Biochemist: The target is an isochorismatase-like domain-containing protein from Pseudomonas fluorescens, and the binder is a 65-residue minibinder. The structures and binding effects we discuss are all computed predictions, not measurements.
Target sequence: MHQALPIIDIQPSFTPPQWLIDGTRTLIGTLPSAATVERHDESKTPFQKQLGWHPAPDDDSLIQADRIFIKHGYAPSPQTIEFLQSLKVERVLVCGLQTDTCCLAAGFALFGRREQRQPYPHCAAH
Starting binder, our first reference: MSERERRYDAAMDRALEAGFRGDEAAFNAAAIEVQKNRPNDPGFDEEERTRRNFARMERMFEALQ

In silico complex, binder last:
């Protein structure tokens, strides 16, 4: 089965648990992978106004995926979606933070493939 | 069930409904409410929350078929 691994926002600002970091790292060597990084830009995604909190504007991925994509909002960038679609895989294994927001947005952006997500626990909310 | 949990569940329903219909603005608005009401108490079971949310998503997907 041909699979890809989108890795959603495993980055210092979201304080991912070590087991998530370690588990994701065991997977990246076996699958083509793309990691997203949420970098704060209040003009694009006003998280400070909406939540009273935001990730760092210069944050980075804790996962050395094949590709790294910056995003500013819940959905992955069009470039992220284009890369994942270009792989022409049968299944996508979404991992990362948070399963109830950004991971869902990634799943909906990719739904044209009816792909099944693999669940991963989240750190506590912001 | 606490009021925060009720608001979280309602926001999750709105986010999933918006996602299935492709309404990004509605999804983003609901996701803000999900984040605001996400339980974060000591002893919180993140695995159970994730299982519940996937089950909720699967039920909604099947209902749309």
């Amino acid at each position: 089965m041909h699979q890809a691994l989108p890795i959603i926002d495993i980055q210092p600002s979201f304080t991912p648990p070590q087991w998530l970091i370690d588990g994701t790292r065991t997977l990246i060597g076996t699958l083509p992978s793309a990691a997203t990084v949420e970098r704060h830009d209040e003009s694009k995604t006003p998280f400070q106004k909406q939540l009273g909190w935001h990730p760092a504007p210069d944050d980075d991925s804790l996962i050395q995926a094949d590709r790294i994509f910056i995003k500013h909002g819940y959905a992955p960038s069009p470039q992220t979606i284009e890369f994942l679609q270009s792989l022409k895989v049968e299944r996508v294994l979404v991992c990362g933070l948070q399963t109830d927001t950004c991971c869902l947005a990634a799943g909906f952006a990719l739904f044209g493939r009816r792909e099944q997500r693999q669940p991963y626990p989240h750190c506590a909310a912001h | 069930m606490s009021e925060r949990e009720r608001r979280y569940d309602a926001a999750m329903d709105r986010a999933l409904e918006a996602g299935f219909r492709g309404d990004e603005a509605a999804f983003n608005a609901a996701a803000i409410e999900v984040q605001k009401n996400r339980p974060n108490d000591p002893g919180f079971d993140e695995e159970e929350r994730t299982r519940r949310n996937f089950a909720r998503m699967e039920r909604m997907f099947e209902a749309l078929q």
What does the site look like?

Structural biologist: It joins a greasy helix face, with the target's Leu104, Ala105 and Phe108, to loops that carry Tyr74, Thr99 and the acidic Asp100. A second target helix adds Phe47, Gln50 and Leu51. The binder has three helices. In the starting model, helix 1 covers Asp100, Leu104 and Phe108, and helix 2 runs from there to Tyr74 and the second target helix. Arg38, in the loop after helix 2, forms a salt bridge with Asp100. Helix 3 contributes little beyond a hydrogen bond from Thr50 to Thr99.

Biochemist: Take asparagine in place of Leu16, on binder helix 1. Is its predicted effect on affinity positive, negative or null?

Structural biologist: Null, by prediction, so the reference stays as it is. Leu16 rests against the target's Leu104 and Phe108, while Asn16 only grazes them. Presumably this small polar side chain gives up greasy contact without disturbing its neighbors.

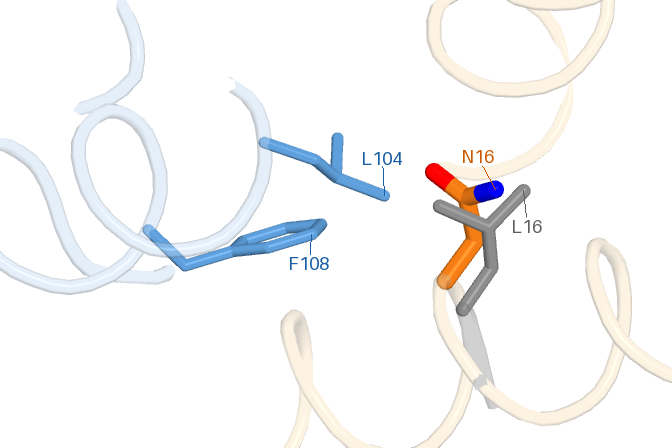
Close-up of asparagine in place of Leu16 (old side chain gray, new one orange) with the target's Leu104 and Phe108 in blue. Dashes in these pictures mark polar contacts in a single prediction; some don't hold up in repeat predictions, and the text doesn't count them.

Biochemist: Next, valine in place of Glu46, on helix 3. Statement: this edit would impair recognition of the target. True?

Structural biologist: Not true; recognition is predicted to improve plainly, and Val46 enters the reference. Glu46 has no lasting contact, and Val46 merely brushes the target's Thr99 and Asp100. The binder also shifts: Phe54 now meets Cys103 and Leu104, and Met57 meets Gly107, while Phe20 leaves Phe108 and Arg38 leaves Gln98. One likely factor is the removal of a negative charge near Asp100.

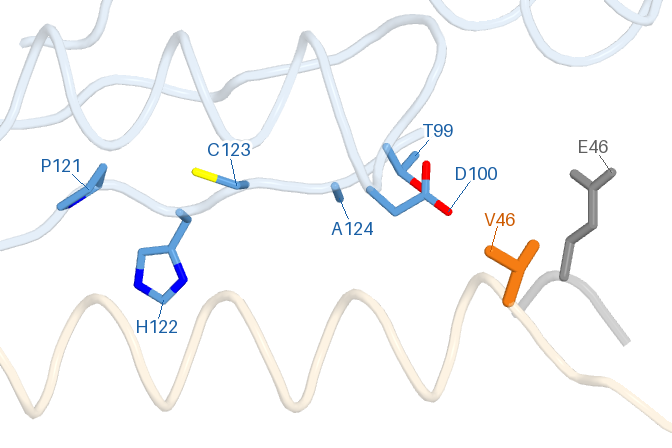
Close-up of valine in place of Glu46, with the target's Thr99, Asp100, Pro121, His122, Cys123 and Ala124.

Biochemist: On helix 2, consider valine in place of Ile32. Is it expected to increase the binder's affinity for the target?

Structural biologist: No; no change is expected, and Ile32 stays in the reference. Ile32 touches the target's Phe47, Gln50, Leu51 and Tyr74. The shorter Val32 keeps only Gln50 and Tyr74, though Val46 picks up His126. It seems that a slightly smaller greasy side chain is enough here.

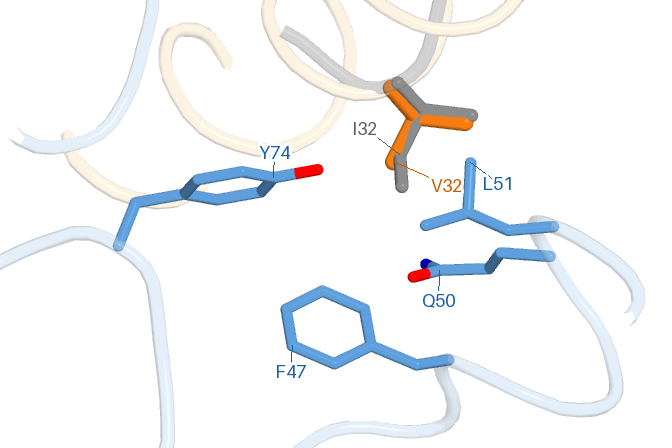
Close-up of valine in place of Ile32, with the target's Phe47, Gln50, Leu51 and Tyr74.

Biochemist: Now a double mutant: glutamine in place of Glu24 on helix 2, and glutamate in place of Arg38 in the following loop. Positive, negative or null for predicted affinity?

Structural biologist: Strongly negative, by prediction; the reference is unchanged. Residue 24 only skims the target's Ala75 in either form. Arg38 has a salt bridge with Asp100, whereas Glu38 sets a like charge near it. The pose moves, Arg49 takes up a salt bridge with Asp100, and Phe54 loses Cys103 and Leu104. Charge repulsion at residue 38 is a plausible cause, but the two edits are not separated.

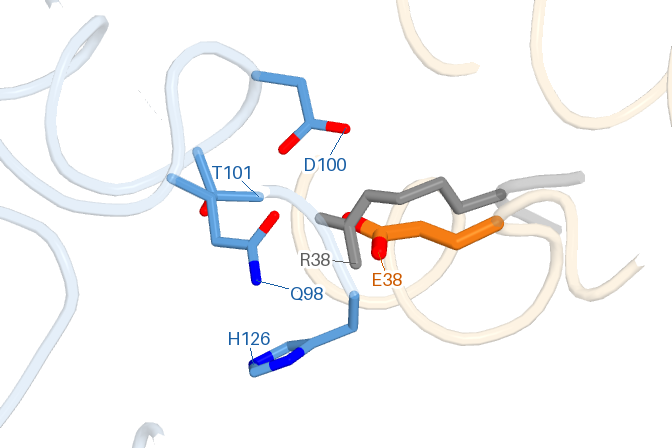
Close-up of glutamate in place of Arg38, with the target's Gln98, Asp100, Thr101 and His126.

Biochemist: Gly19 sits near the end of helix 1. Statement: arginine in place of Gly19 would impair recognition. True?

Structural biologist: True; recognition is predicted to be badly impaired, so Gly19 stays. Gly19 lightly touches the target's Phe108, and Arg19 lies firmly against it. Yet the pose shifts, and both Leu16 and Phe27 lose Leu104. The likely problem is bulk where the reference has no side chain at all.

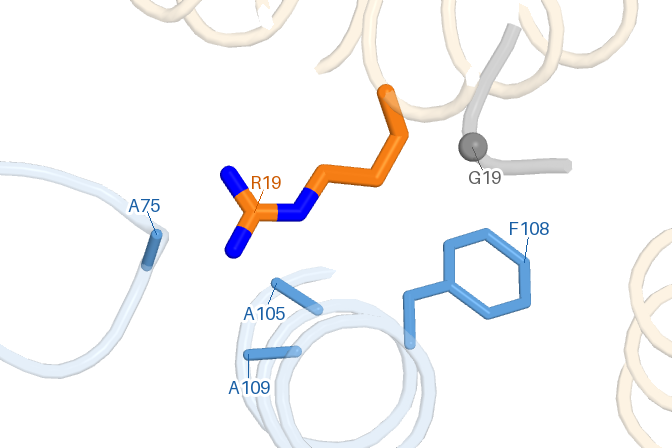
Close-up of arginine in place of Gly19, with the target's Ala75, Ala105, Phe108 and Ala109.

Biochemist: On helix 3, is glutamine in place of Glu58 expected to increase affinity?

Structural biologist: No; the prediction is no change, and the reference keeps Glu58. Both side chains rest against the target's Phe111. They are close in size, and the negative charge appears to matter little beside an aromatic ring.

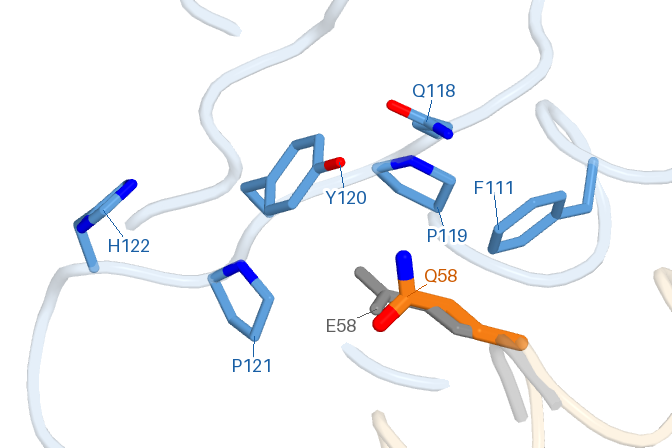
Close-up of glutamine in place of Glu58, with the target's Phe111, Gln118, Pro119, Tyr120, Pro121 and His122.

Biochemist: Back to helix 1, with arginine in place of Leu16. Positive, negative or null?

Structural biologist: Negative, by prediction, and plainly so; Leu16 remains. Arg16 keeps the target's Phe108 but loses Leu104. Nearby, Phe27 drops Phe108 and Ala31 drops Thr101, while Phe54 gains Pro121. Since Asn16 is predicted to be neutral, polarity alone is a poor explanation; the length of arginine is a likelier one.

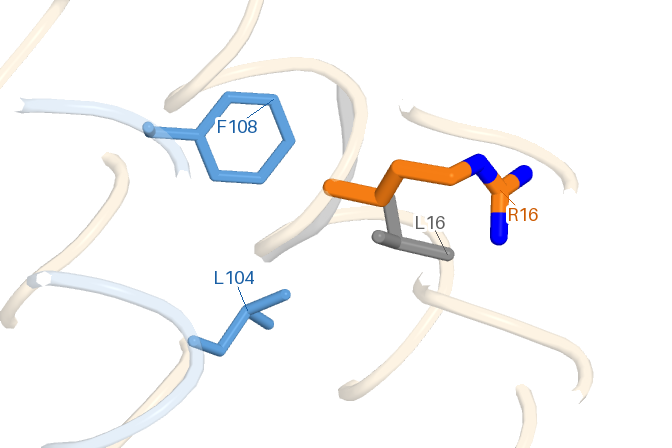
Close-up of arginine in place of Leu16, with the target's Leu104 and Phe108.

Biochemist: Ala31 lies midway along helix 2. Statement: phenylalanine in place of Ala31 would impair recognition. True?

Structural biologist: True; a plain loss is predicted, and Ala31 stays. Ala31 touches the target's Tyr74 and Thr101, and Phe31 adds Leu104 and Ala105. The gain comes at a price, because Leu16 and Phe27 both lose Leu104 and Val34 loses Asp100. The large ring probably displaces its neighbors.

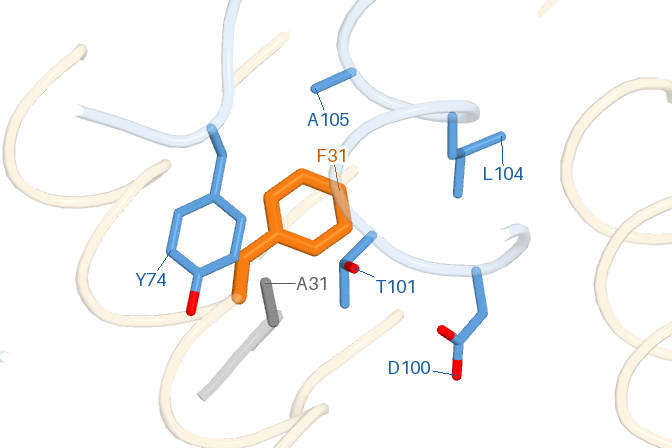
Close-up of phenylalanine in place of Ala31, with the target's Tyr74, Asp100, Thr101, Leu104 and Ala105.

Biochemist: Also on helix 2, is tyrosine in place of Phe27 expected to increase affinity?

Structural biologist: No; no change is expected, and Phe27 stays in the reference. Phe27 covers the target's Leu104, Ala105 and Phe108. Tyr27 gives up Leu104, gains Tyr74, and its side chain hydrogen-bonds to the backbone of Thr101 and Ala105. The new polar contacts may simply offset the lost greasy one.

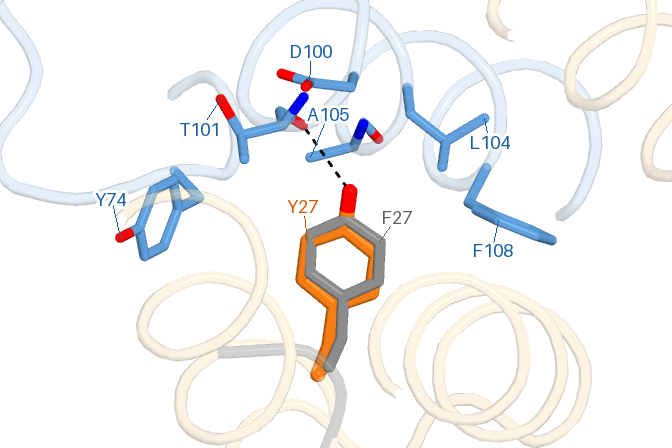
Close-up of tyrosine in place of Phe27, with the target's Tyr74, Asp100, Thr101, Leu104, Ala105 and Phe108.

Biochemist: Return to residue 31, with glutamate in place of Ala31. Is the predicted effect positive, negative or null?

Structural biologist: Null, as predicted, so alanine is kept. Glu31 holds the same two target residues as Ala31, Tyr74 and Thr101. Val34 loses Thr101, and Val46 gains Asp100. Unlike Phe31, Glu31 leaves Leu16 and Phe27 on Leu104, which may be why it is tolerated.

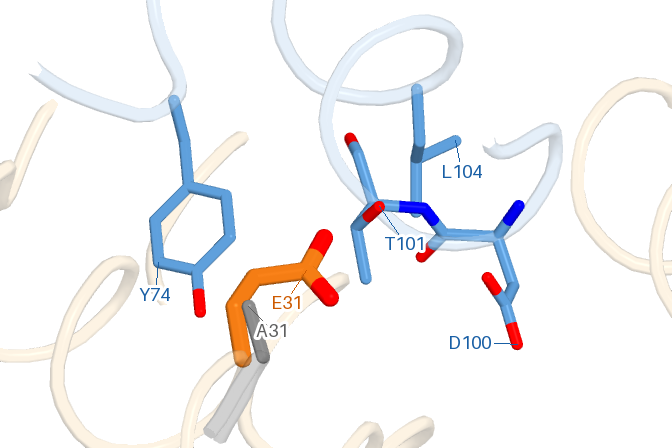
Close-up of glutamate in place of Ala31, with the target's Tyr74, Asp100, Thr101 and Leu104.

Biochemist: Helix 3 again, with two edits: tyrosine in place of Phe54 and glutamate in place of Arg59. Statement: this mutant would impair recognition. True?

Structural biologist: Not true; recognition is predicted to improve plainly, and both edits join the reference. Phe54 sits against the target's Cys103, Leu104 and Cys123. Tyr54 keeps Leu104, adds Tyr120 and Pro121, and its side chain hydrogen-bonds to the backbone of Thr99 and Leu104. Residue 59 has no lasting target contact before or after. The visible gains are at Tyr54, whose hydroxyl suits a partly polar site, but the edits come together and the credit stays shared.

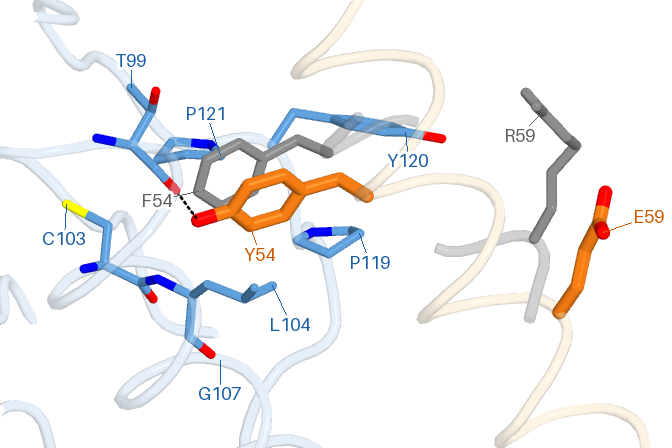
Close-up of tyrosine in place of Phe54 and glutamate in place of Arg59, with the target's Thr99, Cys103, Leu104, Gly107, Pro119, Tyr120 and Pro121.

Biochemist: Another pair: phenylalanine in place of Met12 on helix 1, and glutamine in place of Glu47 on helix 3. Is an increase in affinity expected?

Structural biologist: No; a large decrease is expected, and neither edit is kept. Met12 touches the target's Asp100, and Phe12 adds Leu104. Gln47 hydrogen-bonds to the backbone of Ala124, where Glu47 makes no lasting contact. Met57 loses Gly107, but that is thin evidence for so large a drop. The contacts leave it unexplained, and the pair cannot say which edit is at fault.

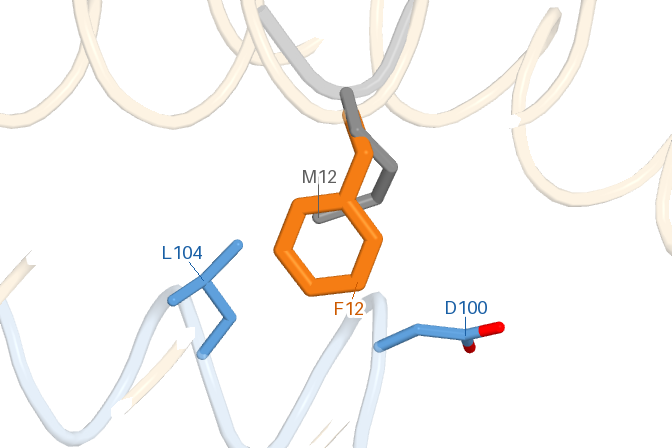
Close-up of phenylalanine in place of Met12, with the target's Asp100 and Leu104.

Biochemist: Then test glutamine in place of Glu47 alone. Positive, negative or null?

Structural biologist: Negative, by prediction, though the drop is smaller than for the pair. Glu47 stays. Gln47 only grazes the target's Thr99, Cys123, Ala124 and Ala125, and Glu58 regains Phe111. Nothing here accounts for the loss. It does show that this edit is predicted to be harmful without Phe12.

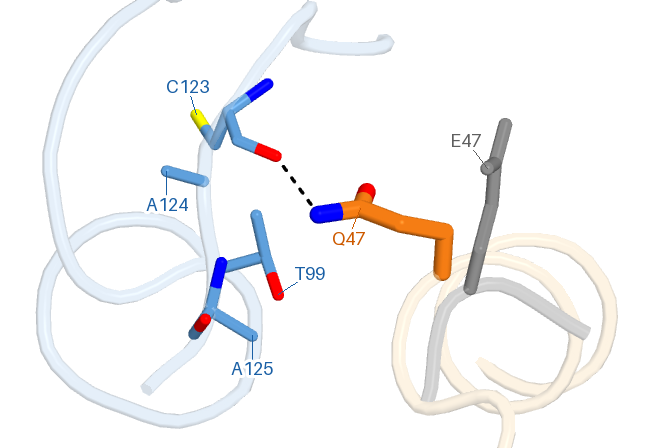
Close-up of glutamine in place of Glu47, with the target's Thr99, Cys123, Ala124 and Ala125.

Biochemist: Gln35 is on helix 2. Statement: methionine in place of Gln35 would impair recognition. True?

Structural biologist: True; a severe loss is predicted, and Gln35 remains. Gln35 touches the target's Leu51, Tyr74 and Thr101 and hydrogen-bonds to Tyr74. Met35 keeps Leu51 and Tyr74 but loses Thr101 and the hydrogen bond, which a greasy side chain cannot replace. That lost polar contact is a reasonable suspect.

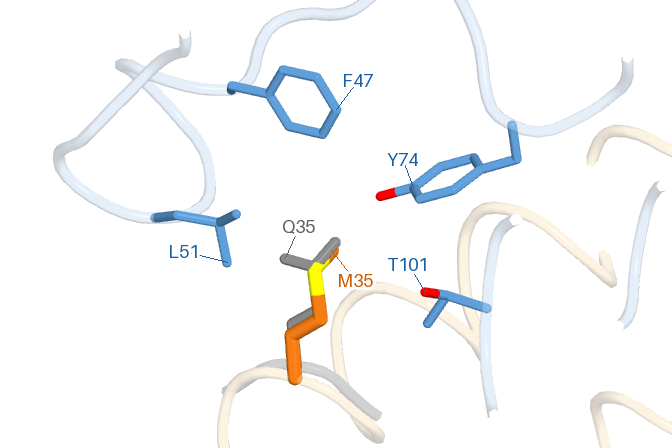
Close-up of methionine in place of Gln35, with the target's Phe47, Leu51, Tyr74 and Thr101.

Biochemist: Would a polar ring do better? Is histidine in place of Gln35 expected to increase affinity?

Structural biologist: No; a large decrease is expected here too, and glutamine is retained. His35 keeps only the target's Leu51, losing Thr101 and both contacts with Tyr74. On helix 1, Tyr8 and Met12 no longer rest against Asp100. Being polar is evidently not enough; the loss of the Tyr74 hydrogen bond is common to both mutants.

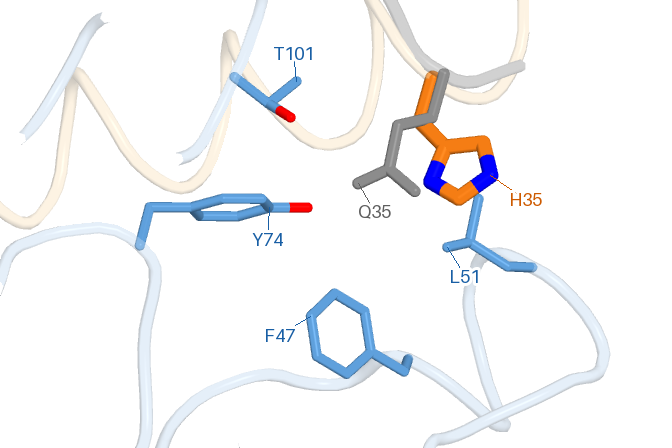
Close-up of histidine in place of Gln35, with the target's Phe47, Leu51, Tyr74 and Thr101.

Biochemist: Once more at residue 16, now with phenylalanine in place of Leu16. Positive, negative or null?

Structural biologist: Strongly negative, by prediction; Leu16 stays. Phe16 holds the target's Phe108 but loses Leu104, and Tyr54 loses Tyr120. Phenylalanine is as greasy as leucine, so size is again the likelier issue, as with Arg16.

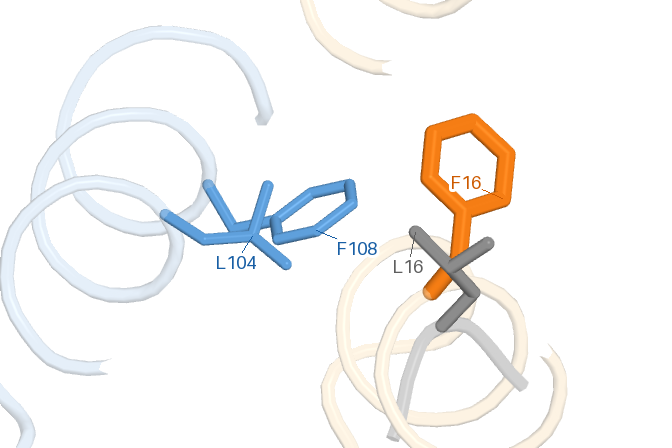
Close-up of phenylalanine in place of Leu16, with the target's Leu104 and Phe108.

Biochemist: Another double mutant: tryptophan in place of Gly19 and isoleucine in place of Glu24. Statement: it would impair recognition. True?

Structural biologist: True; a plain loss is predicted, and neither edit is adopted. Trp19 lies against the target's Ala75, Phe108 and Ala109, while Ile24 loses the faint touch Glu24 has on Ala75. The pose shifts, Leu16 and Phe27 lose Leu104, and Val34 loses Asp100. The bulk of Trp19 may be responsible, but Ile24 cannot be excluded.

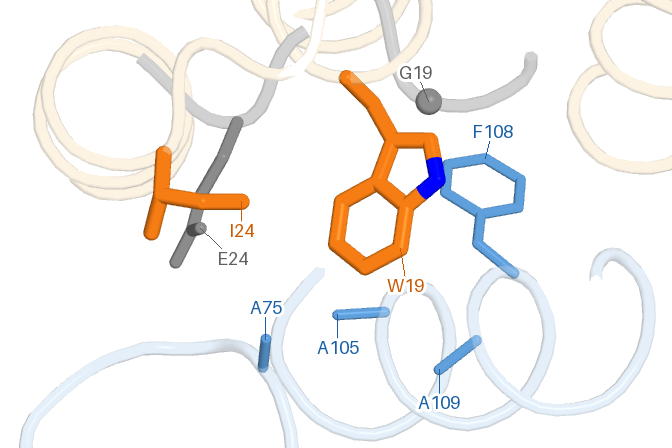
Close-up of tryptophan in place of Gly19 and isoleucine in place of Glu24, with the target's Ala75, Ala105, Phe108 and Ala109.

Biochemist: What about a much smaller side chain, serine in place of Gly19? Is an increase expected?

Structural biologist: No; a large decrease is expected, and Gly19 stays. Ser19 settles against the target's Phe108, but Phe27 loses both Leu104 and Phe108, and Ile32 loses Phe47. Even a small side chain seems to be too much at this position.

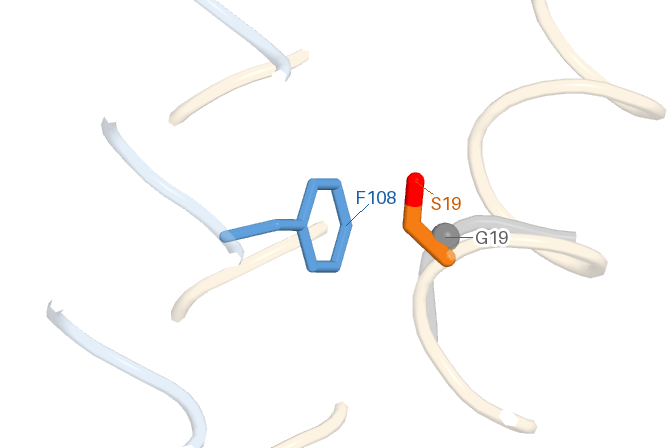
Close-up of serine in place of Gly19, with the target's Phe108.

Biochemist: Finally, threonine in place of Ala15, on helix 1. Positive, negative or null?

Structural biologist: Positive, by prediction, and plainly so; Thr15 joins the reference. Residue 15 only skims the target's Leu104 and Phe108 in either form. Elsewhere, Lys36 gains a hydrogen bond to Gln50, while Ile32 loses Phe47 and Met57 loses Phe111. These mixed changes do not explain the improvement.

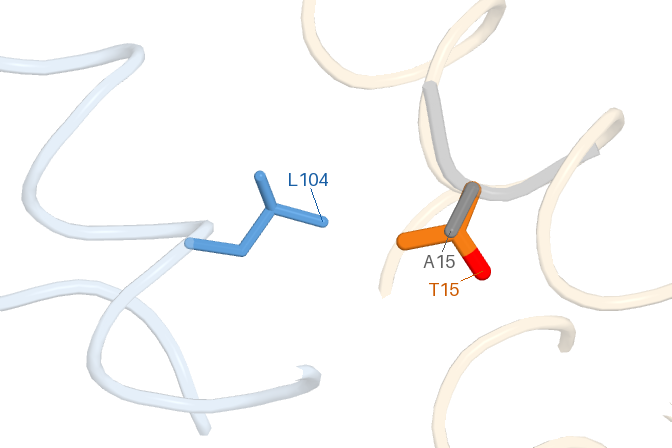
Close-up of threonine in place of Ala15, with the target's Leu104.

Biochemist: So which design finishes as the overall best?

Structural biologist: The last reference, which carries Thr15, Val46, Tyr54 and Glu59. Its predicted affinity is far better than that of the starting design, and its modelled interface is a confident one.
Final binder: MSERERRYDAAMDRTLEAGFRGDEAAFNAAAIEVQKNRPNDPGFDVEERTRRNYARMEEMFEALQ

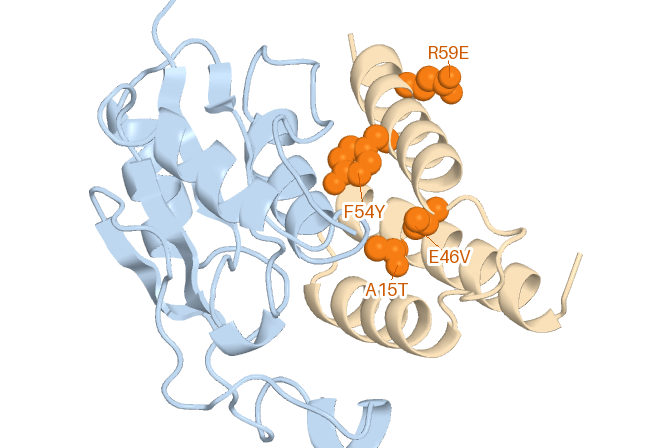
The whole final complex, with the target pale blue, the binder pale orange, and the side chains that differ from the start as orange spheres.

Biochemist: What does this target want from a binder?

Structural biologist: The predictions favor a greasy core framed by a few exact polar contacts. For the core, they favor leucine at residue 16, against the target's Leu104 and Phe108; asparagine is tolerated, but arginine and phenylalanine are not. An aromatic suits residue 27, whether phenylalanine or tyrosine, and isoleucine or valine serves at residue 32. Residue 31 accepts alanine or glutamate but not phenylalanine.

Among the polar contacts, Gln35 stands out: it hydrogen-bonds to the target's Tyr74, and neither methionine nor histidine replaces it. Arg38 pairs with Asp100, so a positive charge makes sense there, though its reversal is modelled only alongside a change at residue 24.

On helix 3, valine is favored at residue 46, and tyrosine at residue 54 reaches both greasy surface and backbone, with the caveat that it arrives together with Glu59. Residue 58 can be glutamate or glutamine, but residue 47 should stay glutamate, for reasons the contacts do not reveal. The same goes for the benefit of Thr15.

Above all, avoid adding a side chain at Gly19: every mutant there is predicted to be worse, although the tryptophan comes with a second edit. New contacts are no guarantee of a gain if they pull neighboring residues off Leu104.